Substitutions in an antibody Fv directed at an archaeal adenylate kinase

The target is an archaeal adenylate kinase, UniProt Q9V1V9. Its site is a helical surface where acidic, basic and hydrophobic side chains lie close together, along with the adjoining loops.

Target sequence: MSFVVIITGIPGVGKSTITRLALQRTKAKFKLINFGDLMFEEAVKAGLVNHRDEMRKLPLEIQRDLQMKVAKKISEMARQQPILLDTHATIKTPHGYLLGLPYEVIKTLNPNFIVIIEATPSEILGRRLRDLKRDRDVETEEQIQRHQDLNRAAAIAYAMHSNALIKIIENHEDKGLEEAVNELVEILDLAVKEYA

Starting Fv: VH: QVQLVQSGAEVKKPGASVKVSCETSGYTFTSYIISWVRQAPGHGLEWMGWISAYNGNTNYAQKLQGRVTMTTDTSTSTAYMELRSLRSDDTAVYYCARDRLYYYGMDVWGQGTLVTVSS VL: DIQMTQSPSSVSASVGDRVTITCRASQGISSWLAWFQHKPGKAPKLLIYAASSLQSGVPSRFSGSGSGTDFTLTISSLQPEDFATYYCQQADSFPYTFGQGTRLEIK

A model of the two together, with the target as the first chain:
């Protein structure tokens, strides 16, 4: 038995805050896993990279293999406790958007839910501009909307290859954080009966 | 059609060096790793190391560290393995293999190159 | 280094027989195990990757199973072309290591 929840959202939607608060409140003992962190860990062990910046430069075939190793590790951990998997559904490249998880990876993960955290483009842009980190590739509101649309489309594609339910959680500035956290907690609490 | 074609058999004296070539075709050379594996007569397979055709990074079996050098030539899609300070127990068939790493493995191999080390 | 131990070291069998070869890792390797067929004078051939996935072009009479430390290669109905030496190989960590081989001979 396993219970895997994929959580995704483009930068600026408030995913990390919602995730942290929901994990504090849920009845279930989830393990939070960042897919990219495990990818990096495996690449370092293999000697393929020394620094995280090098991960994007790896050949696609090597990245796909590392994804499979990470997916199998997550699947094995999920037998013992529920997994909340933080990952990117899409990856922006100079030539378009790449789906972050190929079919074989999704099949191996076999998620129960794919949770998409969303907000309006203006809210996302405002949050990105208030975050004082350097970023030379600031997206416009139109580009943010397109990225969020593609992220949702990617999640739908992932759900077609699994029994996952899709849940969109809106994180609006006026009252949205507590509601978003409660919606996520309701999903996470479903795991209690799978591991009873 | 993926192919790895290796250089011909060699006879060497102890203390010499050998350089085996592995010419690849039918795939994008720089997108994969090349592993080298050897088999001494009457023994099993032994992994020697790999080289990433993308950036030249290598990972050598510790037993061979200091004696082995792996290189590539991207203009000819060819990988090379040089073993120095040869001993009689280096007599083996040496294989190159296209390596898709952990999950997919070494899926296409060269035909092998016999290296005989004798006095 | 992860040691891989195969059993048996050799097996004598007839065409049509079911053959089982086992492989044990000295520590857990999850599902990161490959099986190779090797005939004299030929390159090794990948049969099974990731413990149980059949490589393209390999007959369905070959199957792999196991996870953790104990793995099995099964040939469900032996054919004349299956007489060879079989190696397991762990791919969990470098250095890759192979079992010592199982020689399958015609009875």
């Amino acid at each position: 038995m396993s219970f895997v929840v994929i959580i995704t959202g483009i930068p600026g939607v408030g995913k990390s805050t919602i995730t942290r608060l929901a994990l504090q409140r849920t009845k279930a003992k989830f393990k939070l896993i960042n897919f990219g962190d495990l990818m990096f860990e495996e690449a370092v062990k293999a000697g393929l990279v020394n620094h995280r910046d090098e991960m994007r430069k790896l050949p696609l075939e090597i990245q796909r293999d590392l994804q499979m190793k990470v997916a199998k590790k997550i699947s094995e951990m999920a037998r013992q406790q529920p997994i909340l998997l933080d990952t990117h559904a899409t990856i922006k490249t100079p030539h378009g958007y790449l789906l972050g998880l190929p079919y074989e990876v999704i099949k191996t993960l076999n998620p129960n839910f794919i949770v998409i955290i969303e907000a309006t483009p203006s809210e996302i842009l405002g949050r990105r501009l208030r975050d004082l980190k350097r970023d030379r590739d600031v997206e416009t509101e139109e580009q943010i909307q397109r990225h969020q649309d593609l992220n949702r489309a990617a999640a739908i594609a992932y759900a077609m290859h699994s029994n996952a339910l899709i849940k969109i959680i809106e994180n609006h500035e006026d009252k949205g954080l507590e509601e978003a956290v409660n919606e996520l907690v309701e999903i996470l609490d479903l795991a209690v009966k799978e591991y009873a | 059609q993926v192919q790895l074609v290796q250089s011909g058999a060699e006879v060497k004296k102890p203390g010499a060096s050998v350089k085996v070539s592995c010419e690849t075709s039918g795939y994008t050379f720089t997108s994969y790793i090349i592993s080298w594996v050897r088999q001494a007569p009457g023994h099993g397979l032994e992994w020697m190391g790999w080289i990433s055709a993308y950036n030249g990074n290598t990972n050598y079996a510790q037993k061979l560290q200091g004696r082995v050098t792996m290189t590539t030539d991207t203009s000819t899609s060819t990988a090379y393995m040089e073993l120095r300070s040869l001993r009689s127990d280096d007599t083996a068939v040496y294989y190159c293999a296209r390596d898709r790493l952990y999950y997919y493995g070494m899926d296409v191999w060269g035909q092998g190159t016999l290296v005989t080390v004798s006095s | 280094d992860i040691q891989m131990t195969q059993s048996p070291s050799s097996v004598s069998a007839s065409v049509g027989d079911r053959v089982t070869i086992t492989c044990r890792a000295s520590q857990g390797i999850s599902s990161w195990l490959a099986w190779f067929q090797h005939k004299p004078g030929k390159a090794p051939k990948l049969l099974i990757y990731a413990a149980s996935s059949l490589q393209s072009g390999v007959p369905s009479r070959f199957s792999g199973s196991g996870s953790g430390t104990d793995f099995t290669l099964t040939i469900s109905s032996l054919q004349p072309e299956d007489f060879a030496t079989y190696y397991c190989q762990q791919a969990d960590s470098f250095p890759y290591t192979f079992g010592q081989g199982t020689r399958l001979e015609i009875k």

Every binding outcome here comes from evaluating the interface of a predicted structure, so neither structures nor outcomes are measured. Numbering is sequential along each chain. Antibody residues are marked heavy or light, and unmarked residues belong to the target.

At the start, heavy CDR-H2 lies against the loops around L48 and P59, heavy CDR-H3 meets the helix at D65, and the light chain covers K69, K72 and E76. Each round modifies the reference, meaning the best design so far.

1. The first round makes heavy I33L+Y102F. Heavy I33 in CDR-H1 rests on I62, while heavy Y102 in CDR-H3 contacts A46, L66 and K69 and hydrogen-bonds through its backbone to D65. The pair raises predicted affinity and becomes the reference. Heavy L33 reaches L48 as well as I62, and heavy F102 keeps the tyrosine's contacts. Broader hydrophobic coverage is a plausible reason, although neither substitution is tested alone.

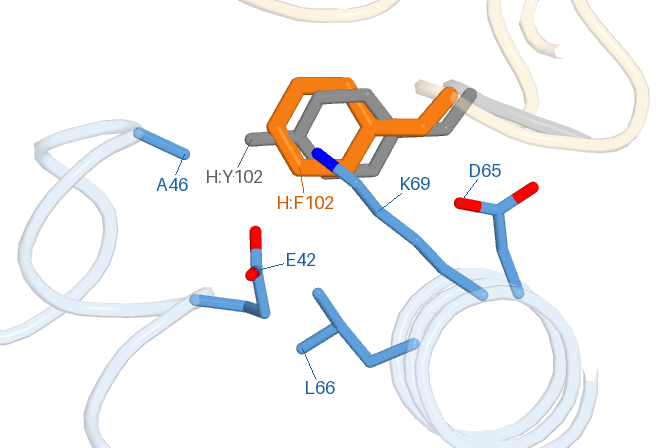
Heavy Y102F is shown near A46, D65, L66 and K69, with the old side chain gray, the new one orange and target residues blue. Here and below, any dashes link polar atoms that lie close in one sampled model; the discussion ignores those that don't recur across predictions.

2. Next come heavy S52T+F102Y and light S31D+Y96W. Heavy S52 grazes P59, heavy F102 sits as just described, light S31 hydrogen-bonds to E76, and light Y96 has no lasting target contact. Versus the reference, this design is predicted to bind better, and all four substitutions carry forward. Light D31 forms a salt bridge with K72, heavy T52 brushes L48, and light W96 still lacks a steady partner. The restored heavy Y102 gives up A46, which heavy W50 picks up. The charge pair may help, but the credit cannot be divided.

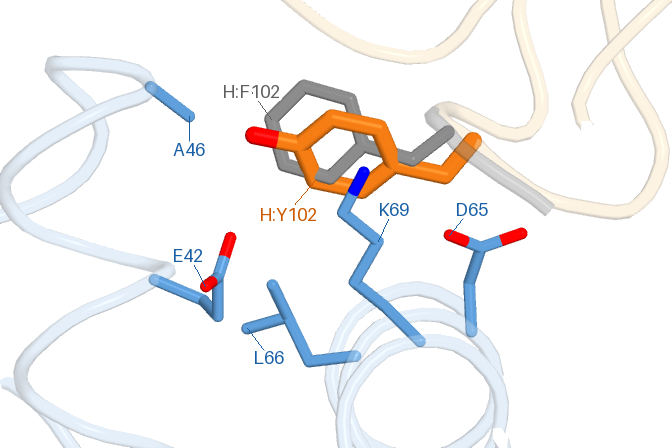
Heavy F102Y is shown with target E42, A46, D65, L66 and K69.

3. Light W32E replaces a CDR-L1 tryptophan lying across K69 and K72. If it were made, binding would be expected to suffer severely, so the reference stands. The glutamate forms a salt bridge with K69 but loses K72, and heavy-chain contacts with E61 and I62 also drop away. A broad ring against the lysines' hydrocarbon stems probably supports the interface in a way that an opposite charge cannot.

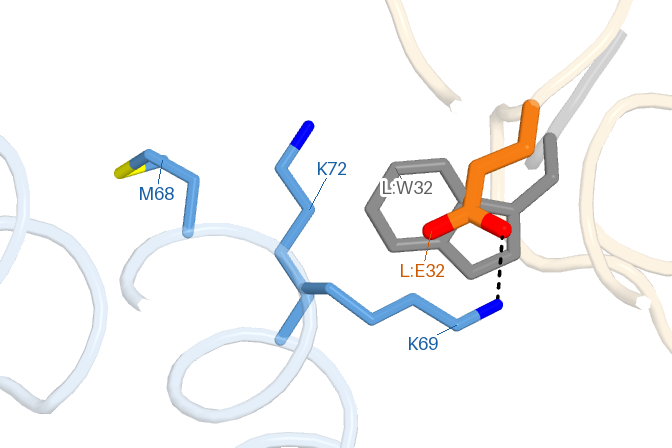
Light W32E is shown beside target M68, K69 and K72.

4. Heavy Y104H alters a CDR-H3 residue whose backbone hydrogen-bonds to D65. The computed verdict is neutral, and the reference is kept. Histidine only skims D65, while small packing changes appear elsewhere. This suggests that the tyrosine side chain contributes little in this design.

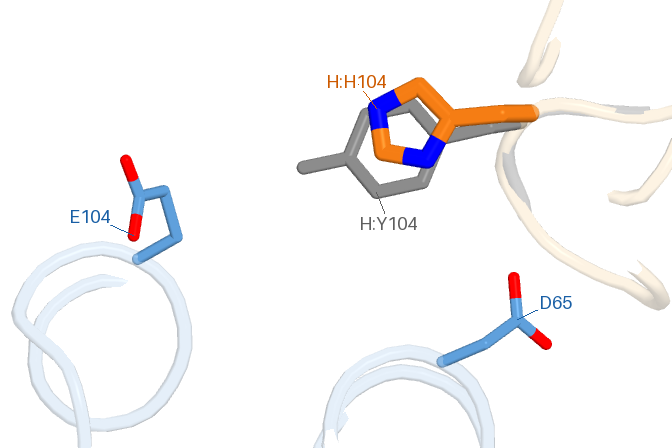
Heavy Y104H is shown with target D65 and E104.

5. This round combines heavy N55S+N59K with light D31S. Heavy N55 has no steady partner, heavy N59 hydrogen-bonds to the A46 backbone, and light D31 pairs with K72. With these substitutions, the modelled complex stays about as strong as before, and none is retained. Heavy S55 remains unengaged, heavy K59 hardly reaches A46, and light S31 returns to E76. New contacts, including heavy L101 against L48, may offset the lost polar bonds, or those bonds may be worth little.

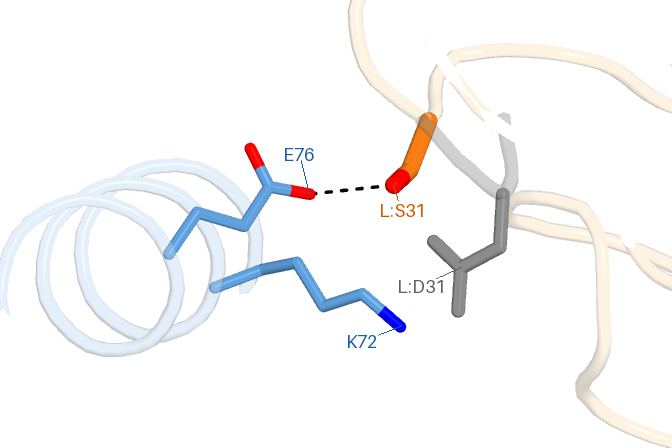
Light D31S is shown with target K72 and E76.

6. Light D31Y changes only the aspartate that lies against K72 and forms a salt bridge with it. It raises predicted affinity and gives the new reference. Tyrosine keeps the packing against K72 without the charge pair, and neighbouring light W32 gains M68. As in round 3, the lysines of this helix seem better served by an aromatic surface than by a carboxylate, which is costly to strip of water.

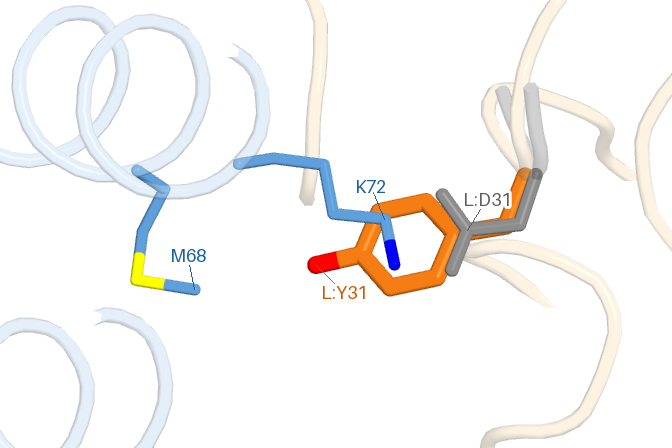
Light D31Y is shown next to target M68 and K72.

7. Heavy N57R is paired with light A50D. Heavy N57 hydrogen-bonds to the L48 backbone, whereas light A50 in CDR-L2 makes no persistent contact. Versus the reference, the pair is predicted to bind about equally well and is set aside. Heavy R57 lies along L48 and V49, hydrogen-bonds to N50 and the G47 backbone, and forms a salt bridge with E54. Light D50 pairs with K72, but light Y31 loses K72 and light W32 loses M68. A gain on one side may cancel a loss on the other.

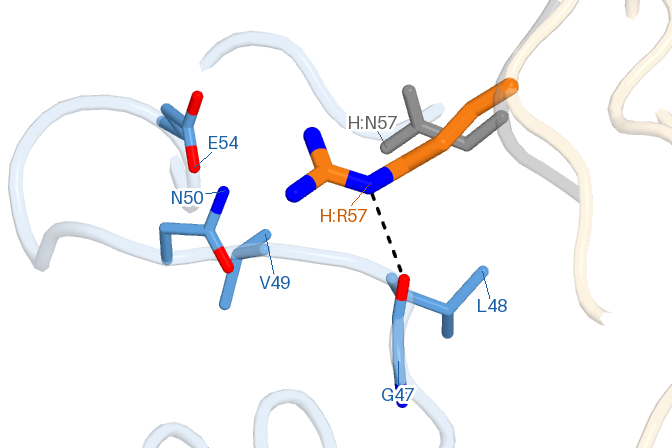
Heavy N57R is shown with target G47, L48, V49, N50 and E54.

8. Heavy N55S and light Y31S replace, respectively, an unengaged asparagine and the tyrosine resting on K72. If they were made, binding would probably be compromised, according to the prediction, so the reference holds. Heavy S55 finds no partner, and light S31 only grazes K72 and E76. Heavy N57 and heavy N59 also lose their hydrogen bonds to the target backbone. Removing the ring is the likelier cause, given round 6, though the two substitutions are not separated here.

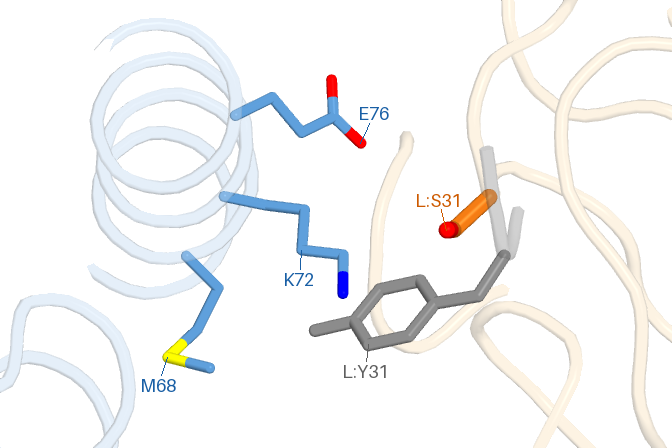
Light Y31S is shown near target M68, K72 and E76.

9. Light A50D is now tried alone, replacing the alanine that has no steady target contact. The computed verdict is a loss, and alanine stays. The salt bridge to K72 forms again, while light Y31 again loses that lysine and heavy N57 loses its bond to L48. The aspartate appears to draw K72 away from a more useful partner. Comparison with round 7 suggests that heavy N57R compensates for this cost there.

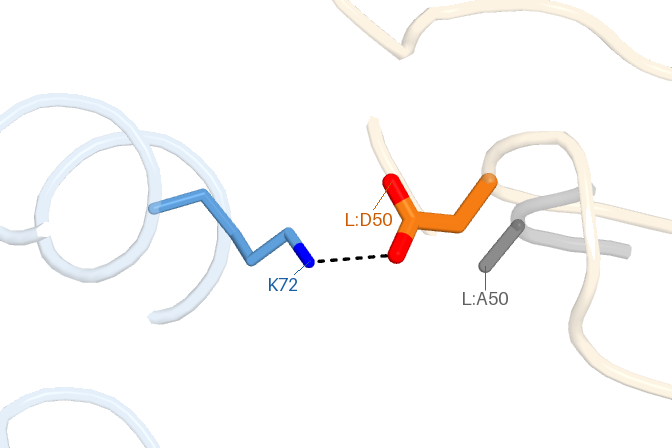
Light A50D is shown with target K72.

10. Heavy A53P in CDR-H2 now accompanies light A50D, and neither alanine touches the target consistently. Owing to the pair, the modelled complex weakens, leaving the reference unchanged. Proline makes no steady contact, and light D50 once more engages K72 as light Y31 lets go. The same competition probably operates, with no evident rescue by proline.

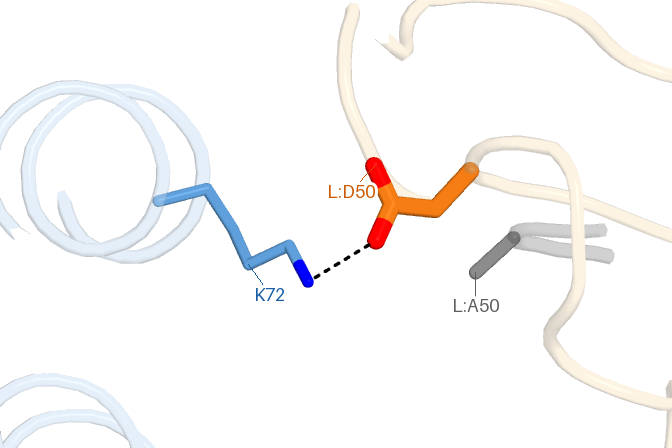
Light A50D is shown beside target K72 in the design that also carries heavy A53P.

11. Heavy A53P+Y54F+N57R falls entirely within CDR-H2. Heavy A53 is unengaged, heavy Y54 rests on L58 and P59, and heavy N57 bonds to the L48 backbone. The combination raises predicted affinity slightly and becomes the reference. Heavy F54 adds I62, and heavy R57 keeps the backbone bond while lying against L48 and V49. Heavy P53 has no steady partner, and heavy R100 loses its salt bridge with E61. Extra nonpolar packing may explain the small gain, which cannot be assigned to any one substitution.

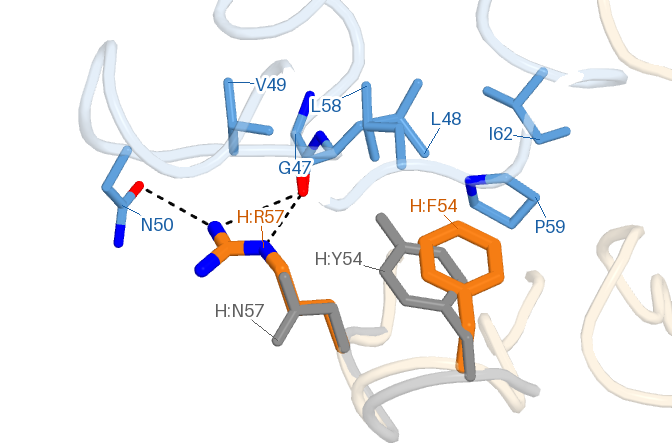
Heavy Y54F+N57R is shown with target G47, L48, V49, N50, L58, P59 and I62.

12. Light S30R replaces the CDR-L1 serine that hydrogen-bonds to E76. Versus the reference, it is predicted to bind worse and is dropped. Arginine lies against K73 and E76 with neither that hydrogen bond nor a salt bridge, and heavy F54 loses I62. The lost bond and a positive charge close to K73 may outweigh the contacts gained elsewhere.

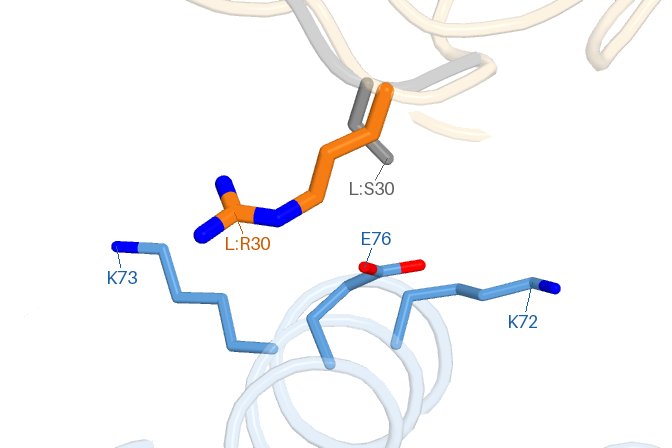
Light S30R is shown with target K72, K73 and E76.

13. Heavy L33F+N55S is combined with light Y31S. Heavy L33 contacts L48 and I62, heavy N55 now brushes L48, and light Y31 covers K72. The computed verdict is a loss, so the reference remains. Heavy F33 keeps the leucine's partners, heavy S55 has none, and light S31 scarcely reaches K72 or E76. Heavy W50 loses L48, light W32 loses M68, and light D92 loses its salt bridge with K69. The result echoes round 8, although the bulkier heavy F33 could also contribute.

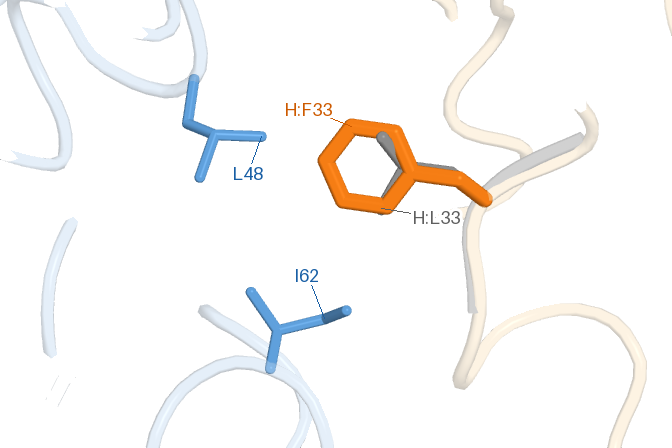
Heavy L33F is shown with target L48 and I62.

14. Heavy N55I puts a hydrophobic side chain in place of the asparagine that brushes L48. If it were made, binding would be expected to stay much the same, and the reference is kept. Isoleucine settles against K57, while heavy L33 and heavy R57 stop packing against L48. The substitution seems to relocate contact without adding to it.

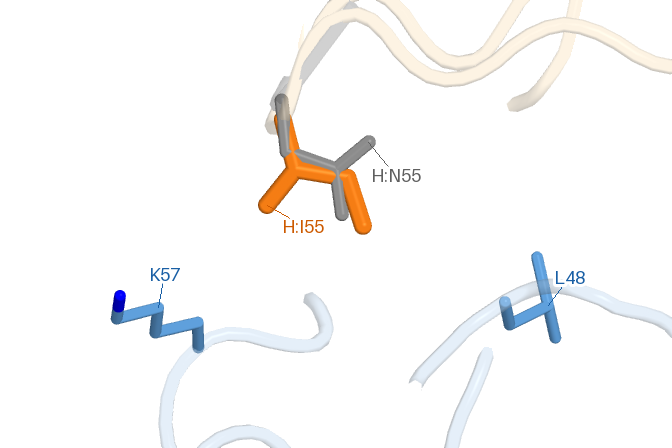
Heavy N55I is shown with target L48 and K57.

The best design is that of round 11, which has a confidently modelled interface and is predicted to bind far better than the start. It carries heavy I33L+S52T+A53P+Y54F+N57R and light S31Y+Y96W.

Final Fv: VH: QVQLVQSGAEVKKPGASVKVSCETSGYTFTSYLISWVRQAPGHGLEWMGWITPFNGRTNYAQKLQGRVTMTTDTSTSTAYMELRSLRSDDTAVYYCARDRLYYYGMDVWGQGTLVTVSS VL: DIQMTQSPSSVSASVGDRVTITCRASQGISYWLAWFQHKPGKAPKLLIYAASSLQSGVPSRFSGSGSGTDFTLTISSLQPEDFATYYCQQADSFPWTFGQGTRLEIK

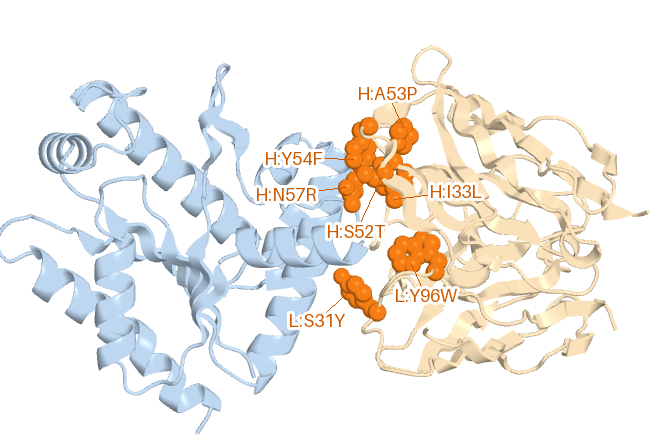
The final complex is shown with the target pale blue, the binder pale orange and the side chains that differ from the start as orange spheres.

Against this target, the predictions most clearly favor aromatic side chains at light 31 and 32, covering M68, K69 and K72. Around L48, V49, L58, P59 and I62, they favor nonpolar packing from heavy L33, heavy F54 and the long side chain of heavy R57, although that evidence comes from combined substitutions. The preferred design also keeps its polar anchors: the backbones of heavy Y102 and heavy Y103 at D65, heavy N59 at A46, light D92 at K69, and the small light S30 at E76. Heavy 104 tolerates histidine, and heavy 55 tolerates isoleucine.

The predictions disfavor glutamate at light 32 most strongly, and also aspartate at light 50, arginine at light 30, and designs that give up the ring at light 31. At this site, they do not reward a new salt bridge to a lysine when it costs aromatic packing against that lysine.